Reshaping a nanobody interface, mutation by mutation

The starting design is a 119-residue nanobody that sits with all three binding loops, CDR1, CDR2 and CDR3, against its target, a gamma-glutamylcyclotransferase AIG2-like domain-containing protein from Ardenticatena maritima. Every structure and outcome here comes from computation rather than measurement.

Target sequence: MGEAMYLFVYGTLLSDQPNHRLLRPFIDPEQTLTAVLPGAVLHDAGAYPMAVRGVGRVLGEVVWVRPECADEALAQLDAYEDVAGGLYTRETATVITPCCGPIVDAWVYWGNPHIAARYPRIPSGDWRAHVRRKRFS

Starting nanobody: QVQLVESGGGLVQAGGSLRLSCAASGYTDGIRRTGWYRQAPGKERELVAGIYIYNGRTYYADSVKGRFTISRDNAKNTVYLQMNSLKPEDTAVYYCAARLAGSLDFDYWGQGTQVTVSS

Here is the predicted structure of the unmutated complex.
Amino acid sequence: MGEAMYLFVYGTLLSDQPNHRLLRPFIDPEQTLTAVLPGAVLHDAGAYPMAVRGVGRVLGEVVWVRPECADEALAQLDAYEDVAGGLYTRETATVITPCCGPIVDAWVYWGNPHIAARYPRIPSGDWRAHVRRKRFS
Amino acid sequence: QVQLVESGGGLVQAGGSLRLSCAASGYTDGIRRTGWYRQAPGKERELVAGIYIYNGRTYYADSVKGRFTISRDNAKNTVYLQMNSLKPEDTAVYYCAARLAGSLDFDYWGQGTQVTVSS
């Protein structure tokens, strides 16, 4: 009907990551849910991950973007993700929340698959756990 | 660690042209966007032009559209700013800046190069 009000994040914008502060003006943190993006695989670009379509799943969070801020939030996120430069694209997908079932039309910043292909897979699909392992290896 | 070194600044008469260069060295693999900013005395630093590394798309401040052109030589890790039809209000220190993917801000800045446009 209108723009989707949910955003799935899986990398540097996760609630326990430093760049999450970009989202804080636009979301209600009480509404953040653990979520899974099916049909996706994750690549490790070093300082950030890239999710692309494929056989697998990516773990993350879905955040609720306040409707009055939606246009501004998407504009700032598009700039952060270099959408104009072709690093990521913004498209909707269905994500699964373990608590509450599917959310249809959640926004996802999909990595450019030609760029992502240069980088190793993260087999677990879990950026948070992956970063923790890199810290200890 | 990226080092950015600008060159090509100088004194030029109004209506003239200059070409600025920004050479990047060190860990350049993560740079996804390079841009030019300028700062005149007593003014805030402002965007001039930028270029996205992957797809080559460019963008410009309104005050320079049609007069300035940003470009990149991928083989040399060098970004250029061609400045044509220069005006006295273009007088400023010009800074090259680079942004890594996943960063909130530009991570690296050059020392700046002076451009002075005489009337």

Numbering runs sequentially along each chain, without an antibody scheme. Residues belong to the binder unless marked as the target's. CDR1 reaches target Tyr48 and forms a salt bridge from Arg33 to target Asp82. CDR2 rests on target Ala84, Gly85 and Gly86, while CDR3 lies against target Asn19, Tyr48 and Tyr80. Each design is built from and compared with the baseline, the best design so far, and its mutations carry forward only if it does better.

Problem 1. In CDR2, Tyr52 touches target Asp82, Ala84 and Gly85; Tyr54 meets target Gly86, Asn112 and Ile115; and Arg57 leans on target Ala84. What do p.Tyr52Asp, p.Tyr54Phe and p.Arg57Pro do together? Solution. Predicted affinity falls sharply, and no reliable pose emerges. The new aspartate may repel target Asp82, or proline may distort the backbone.

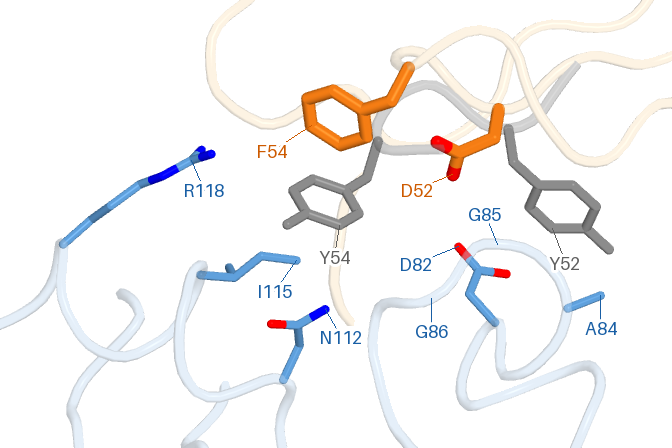
p.Tyr54Phe and p.Tyr52Asp are overlaid on the earlier pose, with old side chains gray, new ones orange, and target residues, including Asp82 and Ile115, blue. Throughout, dashed lines are the polar contacts of just the one model drawn; the discussion ignores those that don't recur across predictions.

Problem 2. Ala101 in CDR3 rests against target Tyr48. How does the bulkier p.Ala101Ile fare? Solution. It underperforms in silico. Its placement is uncertain, so contacts cannot explain why.

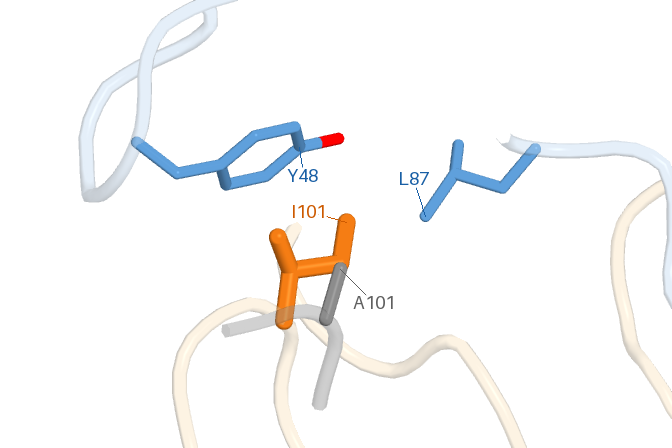
p.Ala101Ile appears beside target Tyr48 and Leu87.

Problem 3. Arg32 in CDR1 hydrogen-bonds to target Tyr48 and Tyr119 and touches target Leu87. What follows from p.Arg32Gln? Solution. The design comes out far behind in the prediction, without a dependable pose. Glutamine may be too short to keep those bonds, yet too polar to suit the neighboring leucine.

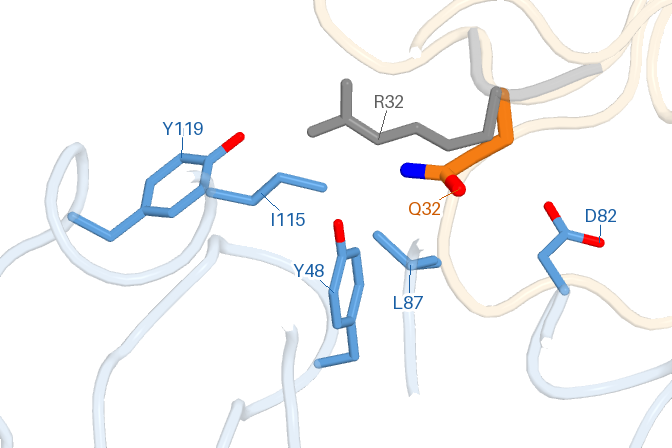
p.Arg32Gln is laid onto the earlier pose near target Tyr48, Leu87 and Tyr119.

Problem 4. Asn55 in CDR2 hydrogen-bonds to the backbone of target Ala84 and Gly85, which Tyr52 also covers, while Ala101 meets target Tyr48. What about p.Tyr52Gly, p.Asn55Tyr and p.Ala101Thr? Solution. The modelled interface deteriorates badly, leaving the pose unclear. Removing both a ring and a hydrogen-bonding amide plausibly loosens CDR2, though no mutation is isolated.

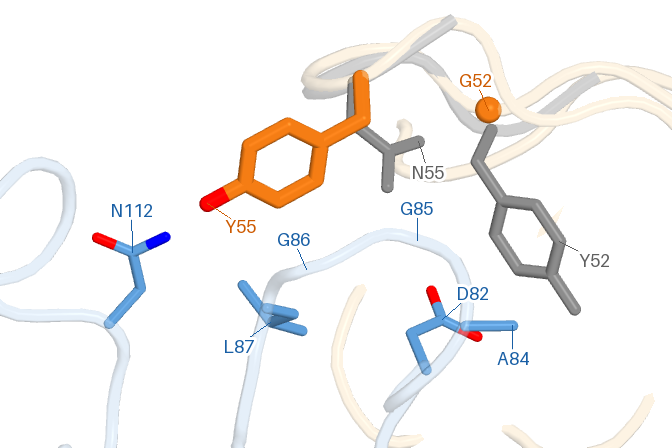
p.Asn55Tyr and p.Tyr52Gly are superimposed on the earlier pose by target Ala84 and Gly85.

Problem 5. Asn55 holds that same target backbone, and Ser103 in CDR3 only grazes target Tyr80. How do p.Asn55Ser and p.Ser103Lys perform? Solution. Predicted affinity drops steeply, with no trustworthy placement. Serine may lack the reach, or lysine may crowd CDR3.

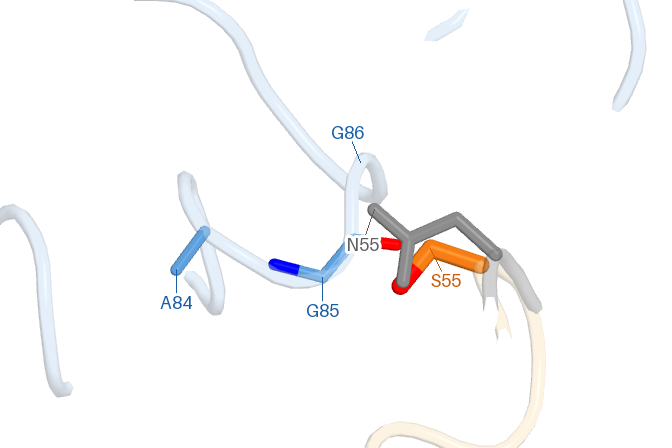
p.Asn55Ser is overlaid on the earlier pose near target Ala84, Gly85 and Gly86.

Problem 6. In CDR3, Arg99 pairs with target Asp82 and bonds to the backbone of target Tyr80, Ala101 touches target Tyr48, and the Gly102 backbone bonds to target Asn19 and Tyr80. What happens with p.Arg99Lys, p.Ala101Ile and p.Gly102Lys? Solution. The design outperforms the baseline in silico and replaces it. Lys102 lies against target Tyr48, Tyr80 and Tyr88, hydrogen-bonds to the last, and forms a salt bridge with target Glu81. Ile101 adds target Leu87, while Lys99 trades arginine's contacts for a bond to the backbone of target Ala79. Aromatic walls with an acid nearby should suit the hydrocarbon stem and charged tip of Lys102, but the credit belongs to the combination.

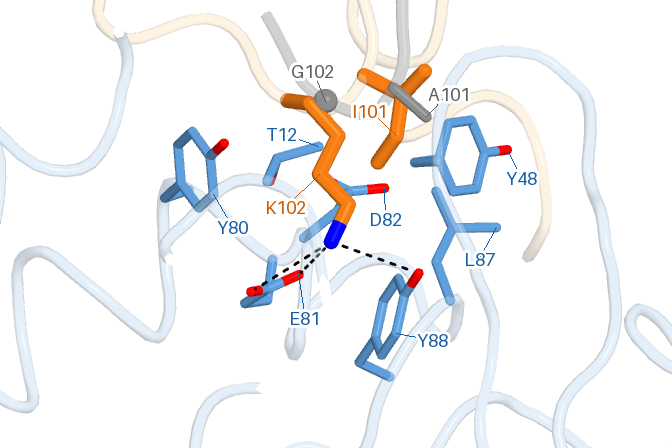
p.Gly102Lys and p.Ala101Ile appear among target Tyr48, Tyr80, Glu81, Leu87 and Tyr88.

Problem 7. Asn55 and Arg57 both now bond to the target backbone at Ala84, and Lys99 to that of target Ala79. Where do p.Asn55Arg, p.Arg57Phe and p.Lys99Leu lead? Solution. The design underperforms heavily in silico and cannot be placed reliably. One likely reason is that phenylalanine and leucine side chains cannot donate hydrogen bonds.

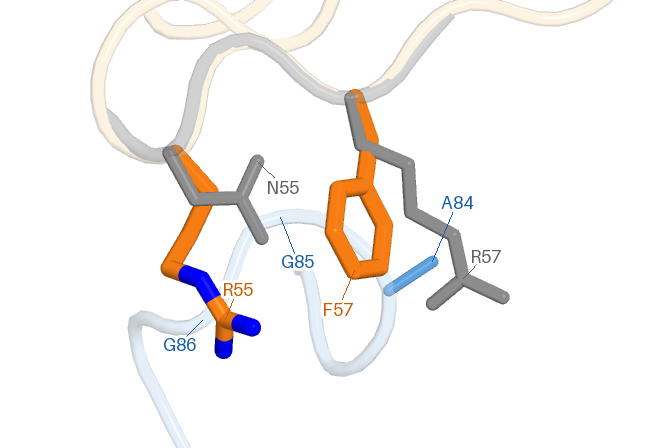
p.Asn55Arg and p.Arg57Phe are laid onto the earlier pose beside target Ala84 and Gly85.

Problem 8. Tyr54 lies against target Gly86, Leu87 and Ile115. What does removing its ring with p.Tyr54Gly do? Solution. Predicted affinity is about level, so the baseline stays. Gly54 merely brushes target Gly85, and bonds to target Tyr48 and Asn19 disappear elsewhere. Arg32 gains a salt bridge to target Asp82 and Leu104 reaches target Gln76, which may compensate.

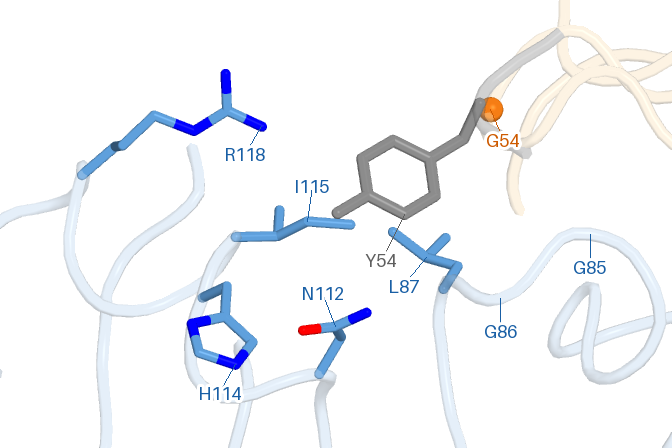
p.Tyr54Gly is shown with target Gly85, Gly86, Leu87 and Ile115.

Problem 9. Arg32 still bonds to target Tyr48 and touches target Leu87. How does p.Arg32Ala compare? Solution. It comes out ahead in the prediction and becomes the baseline. Ala32 hardly reaches the target, but Lys99 gains a salt bridge to target Asp82, perhaps because space opens nearby. Glutamine was tried with the original CDR3, so either side chain or context could explain the contrast.

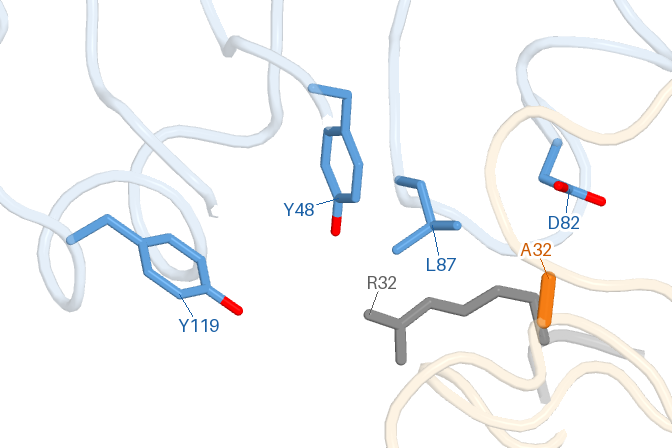
p.Arg32Ala appears near target Tyr48, Asp82 and Leu87.

Problem 10. With Lys99 paired to target Asp82, what is the effect of p.Lys99Tyr? Solution. The modelled interface deteriorates. Tyr99 finds no lasting partner, and Arg33 also loses its bridge to target Asp82, suggesting that this acid favors positive neighbors.

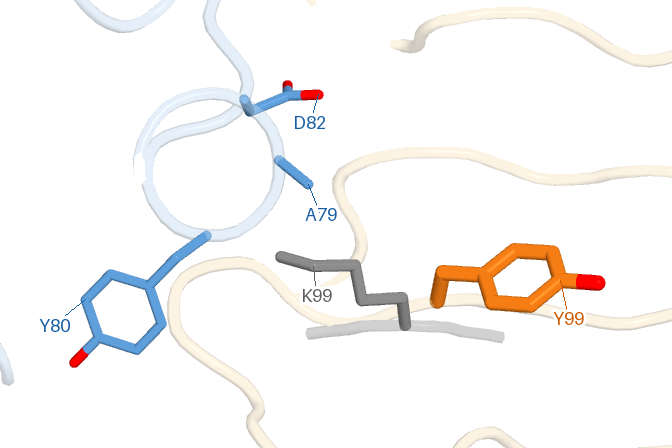
p.Lys99Tyr is drawn with target Ala79, Tyr80 and Asp82.

Problem 11. Leu104 in CDR3 nestles against target Arg21, Leu22 and Tyr80. What does p.Leu104Tyr bring? Solution. Predicted affinity falls. Tyr104 bonds to the backbone of target Asn19 but leaves target Tyr80, and Arg33 and Lys99 both lose their bridges to target Asp82. The larger ring may shift the binder.

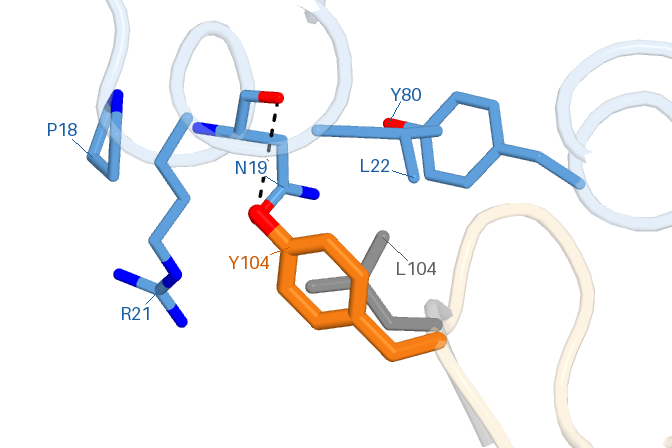
p.Leu104Tyr appears beside target Asn19, Arg21, Leu22 and Tyr80.

Problem 12. Leu104 occupies that same patch, and Arg57 rests on target Ala84. What comes of p.Arg57Lys with p.Leu104Ile? Solution. The modelled interface improves, and both mutations enter the baseline. Ile104 keeps leucine's partners and adds target Asn19, Lys102 settles against target Glu81, and Lys57 only skims target Ala84. Isoleucine's branching may fit better, although neither mutation is tested alone.

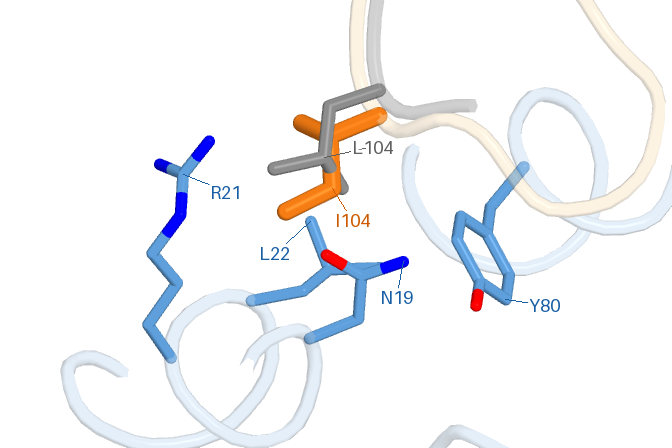
p.Leu104Ile is shown against target Asn19, Arg21, Leu22 and Tyr80.

Problem 13. Ile101 spans target Tyr48 and Leu87. What if p.Ile101Ala restores the original residue? Solution. The design comes out behind in the prediction. Ala101 misses target Leu87, and Ile104 loses target Leu22. Isoleucine thus helps here although it hurt in design 2, probably because its fit depends on the surrounding mutations.

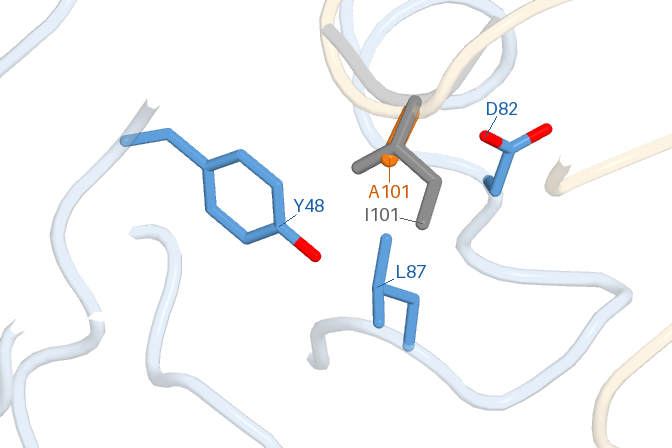
p.Ile101Ala is drawn near target Tyr48 and Leu87.

Problem 14. Ile101 contacts target Tyr48 and Leu87, while Asp105 in CDR3 scarcely meets target Arg21. How do p.Ile101Leu and p.Asp105Glu fare? Solution. Predicted affinity falls a long way. Leu101 adds target Glu81 and Asp82, but Glu105 has no stable partner, Arg33 loses its salt bridge and hydrogen bond, and Lys99 its bond to the target backbone. Leucine may intrude on this polar network.

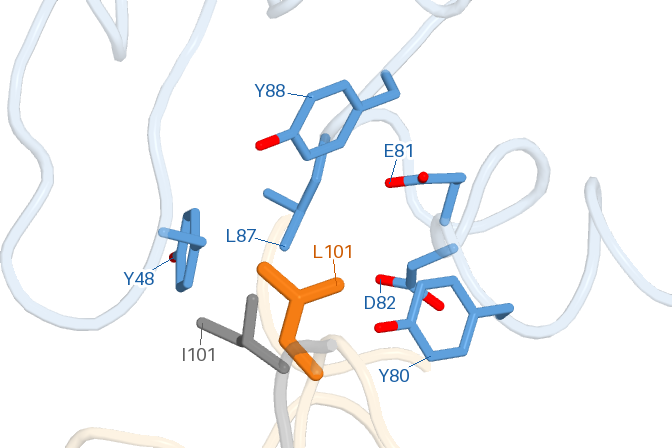
p.Ile101Leu appears among target Tyr48, Glu81, Asp82 and Leu87.

Problem 15. Ala32 brushes target Asp82 and Leu87, while Arg33 pairs with that aspartate and bonds to the backbone of target Ala79. What do p.Ala32Tyr and p.Arg33Leu change? Solution. The modelled interface deteriorates severely. Tyr32 hydrogen-bonds to target Asp82, but Leu33 holds nothing steadily and CDR2 sheds contacts. A neutral hydrogen bond seems a poor substitute for the charge pair.

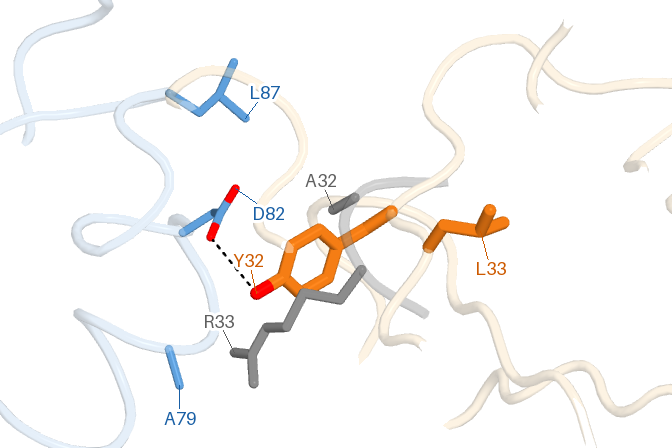
p.Ala32Tyr and p.Arg33Leu are shown with target Ala79, Asp82 and Leu87.

Problem 16. Arg33 holds target Ala79 and Asp82, Ile101 meets target Tyr48 and Leu87, and Asp105 grazes target Arg21. What about p.Arg33Met, p.Ile101Leu and p.Asp105Glu? Solution. The design greatly underperforms in silico. Leu101 keeps isoleucine's partners, but Met33 and Glu105 are unengaged, and both bridges to target Asp82 vanish. Lost charge probably contributes, though the other two mutations were already costly in design 14.

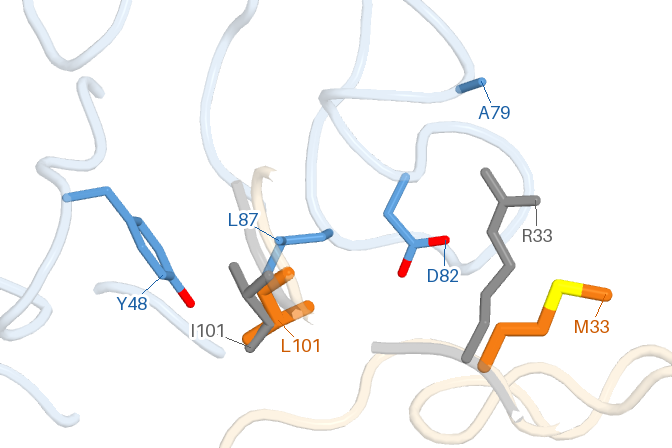
p.Ile101Leu and p.Arg33Met appear near target Tyr48, Ala79, Asp82 and Leu87.

Problem 17. Ala32 makes little contact, Lys102 reaches target Glu81 among the tyrosines, and Ile104 covers the patch around target Leu22. What results from p.Ala32Arg, p.Lys102Pro and p.Ile104Gly? Solution. The prediction puts this design far behind, with no credible pose. It probably suffers from losing two CDR3 anchors, and it also reverses the mutation from design 9.

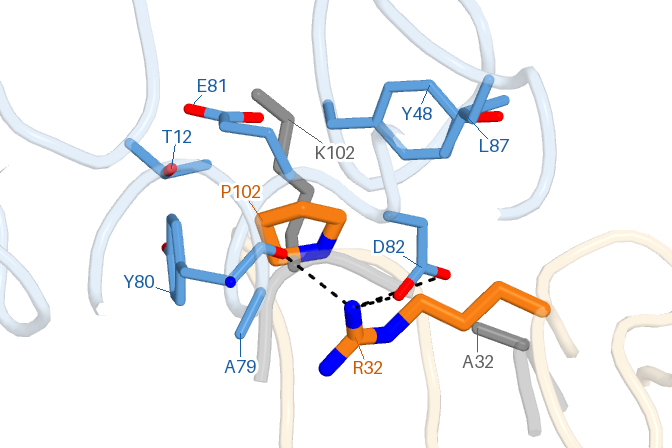
p.Lys102Pro and p.Ala32Arg are overlaid on the earlier pose by target Tyr48, Tyr80, Glu81 and Asp82.

The best overall is design 12, which comes out far ahead of the start in the prediction and has a confidently modelled interface. It carries p.Arg32Ala, p.Arg57Lys, p.Arg99Lys, p.Ala101Ile, p.Gly102Lys and p.Leu104Ile.

Final nanobody: QVQLVESGGGLVQAGGSLRLSCAASGYTDGIARTGWYRQAPGKERELVAGIYIYNGKTYYADSVKGRFTISRDNAKNTVYLQMNSLKPEDTAVYYCAAKLIKSIDFDYWGQGTQVTVSS

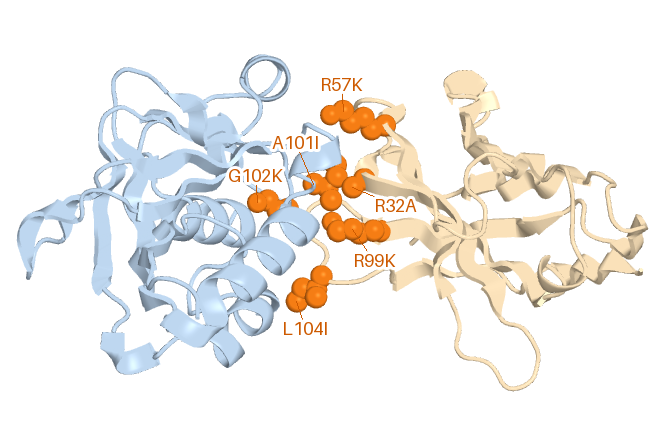
The whole final complex shows the target in pale blue and the binder in pale orange, with side chains that differ from the start as orange spheres.

The predictions favor a binder that meets this target's acids with long, positive side chains: Arg33 and Lys99 at target Asp82, and Lys102 at target Glu81 among the tyrosines. Beside them, they favor branched hydrophobic residues, with Ile101 on target Tyr48 and Leu87 once CDR3 is remodelled, and Ile104 by target Leu22 and Tyr80. In that setting, a small alanine is preferred to arginine at position 32. Tyr52 and Asn55 supply a ring and an amide against target Ala84 and Gly85 and look worth keeping, though neither is mutated alone, whereas the Tyr54 ring appears dispensable. The predictions argue against tyrosine at 99 or 104, leucine at 101 combined with glutamate at 105, and above all any new contact gained at the cost of the salt bridges to target Asp82.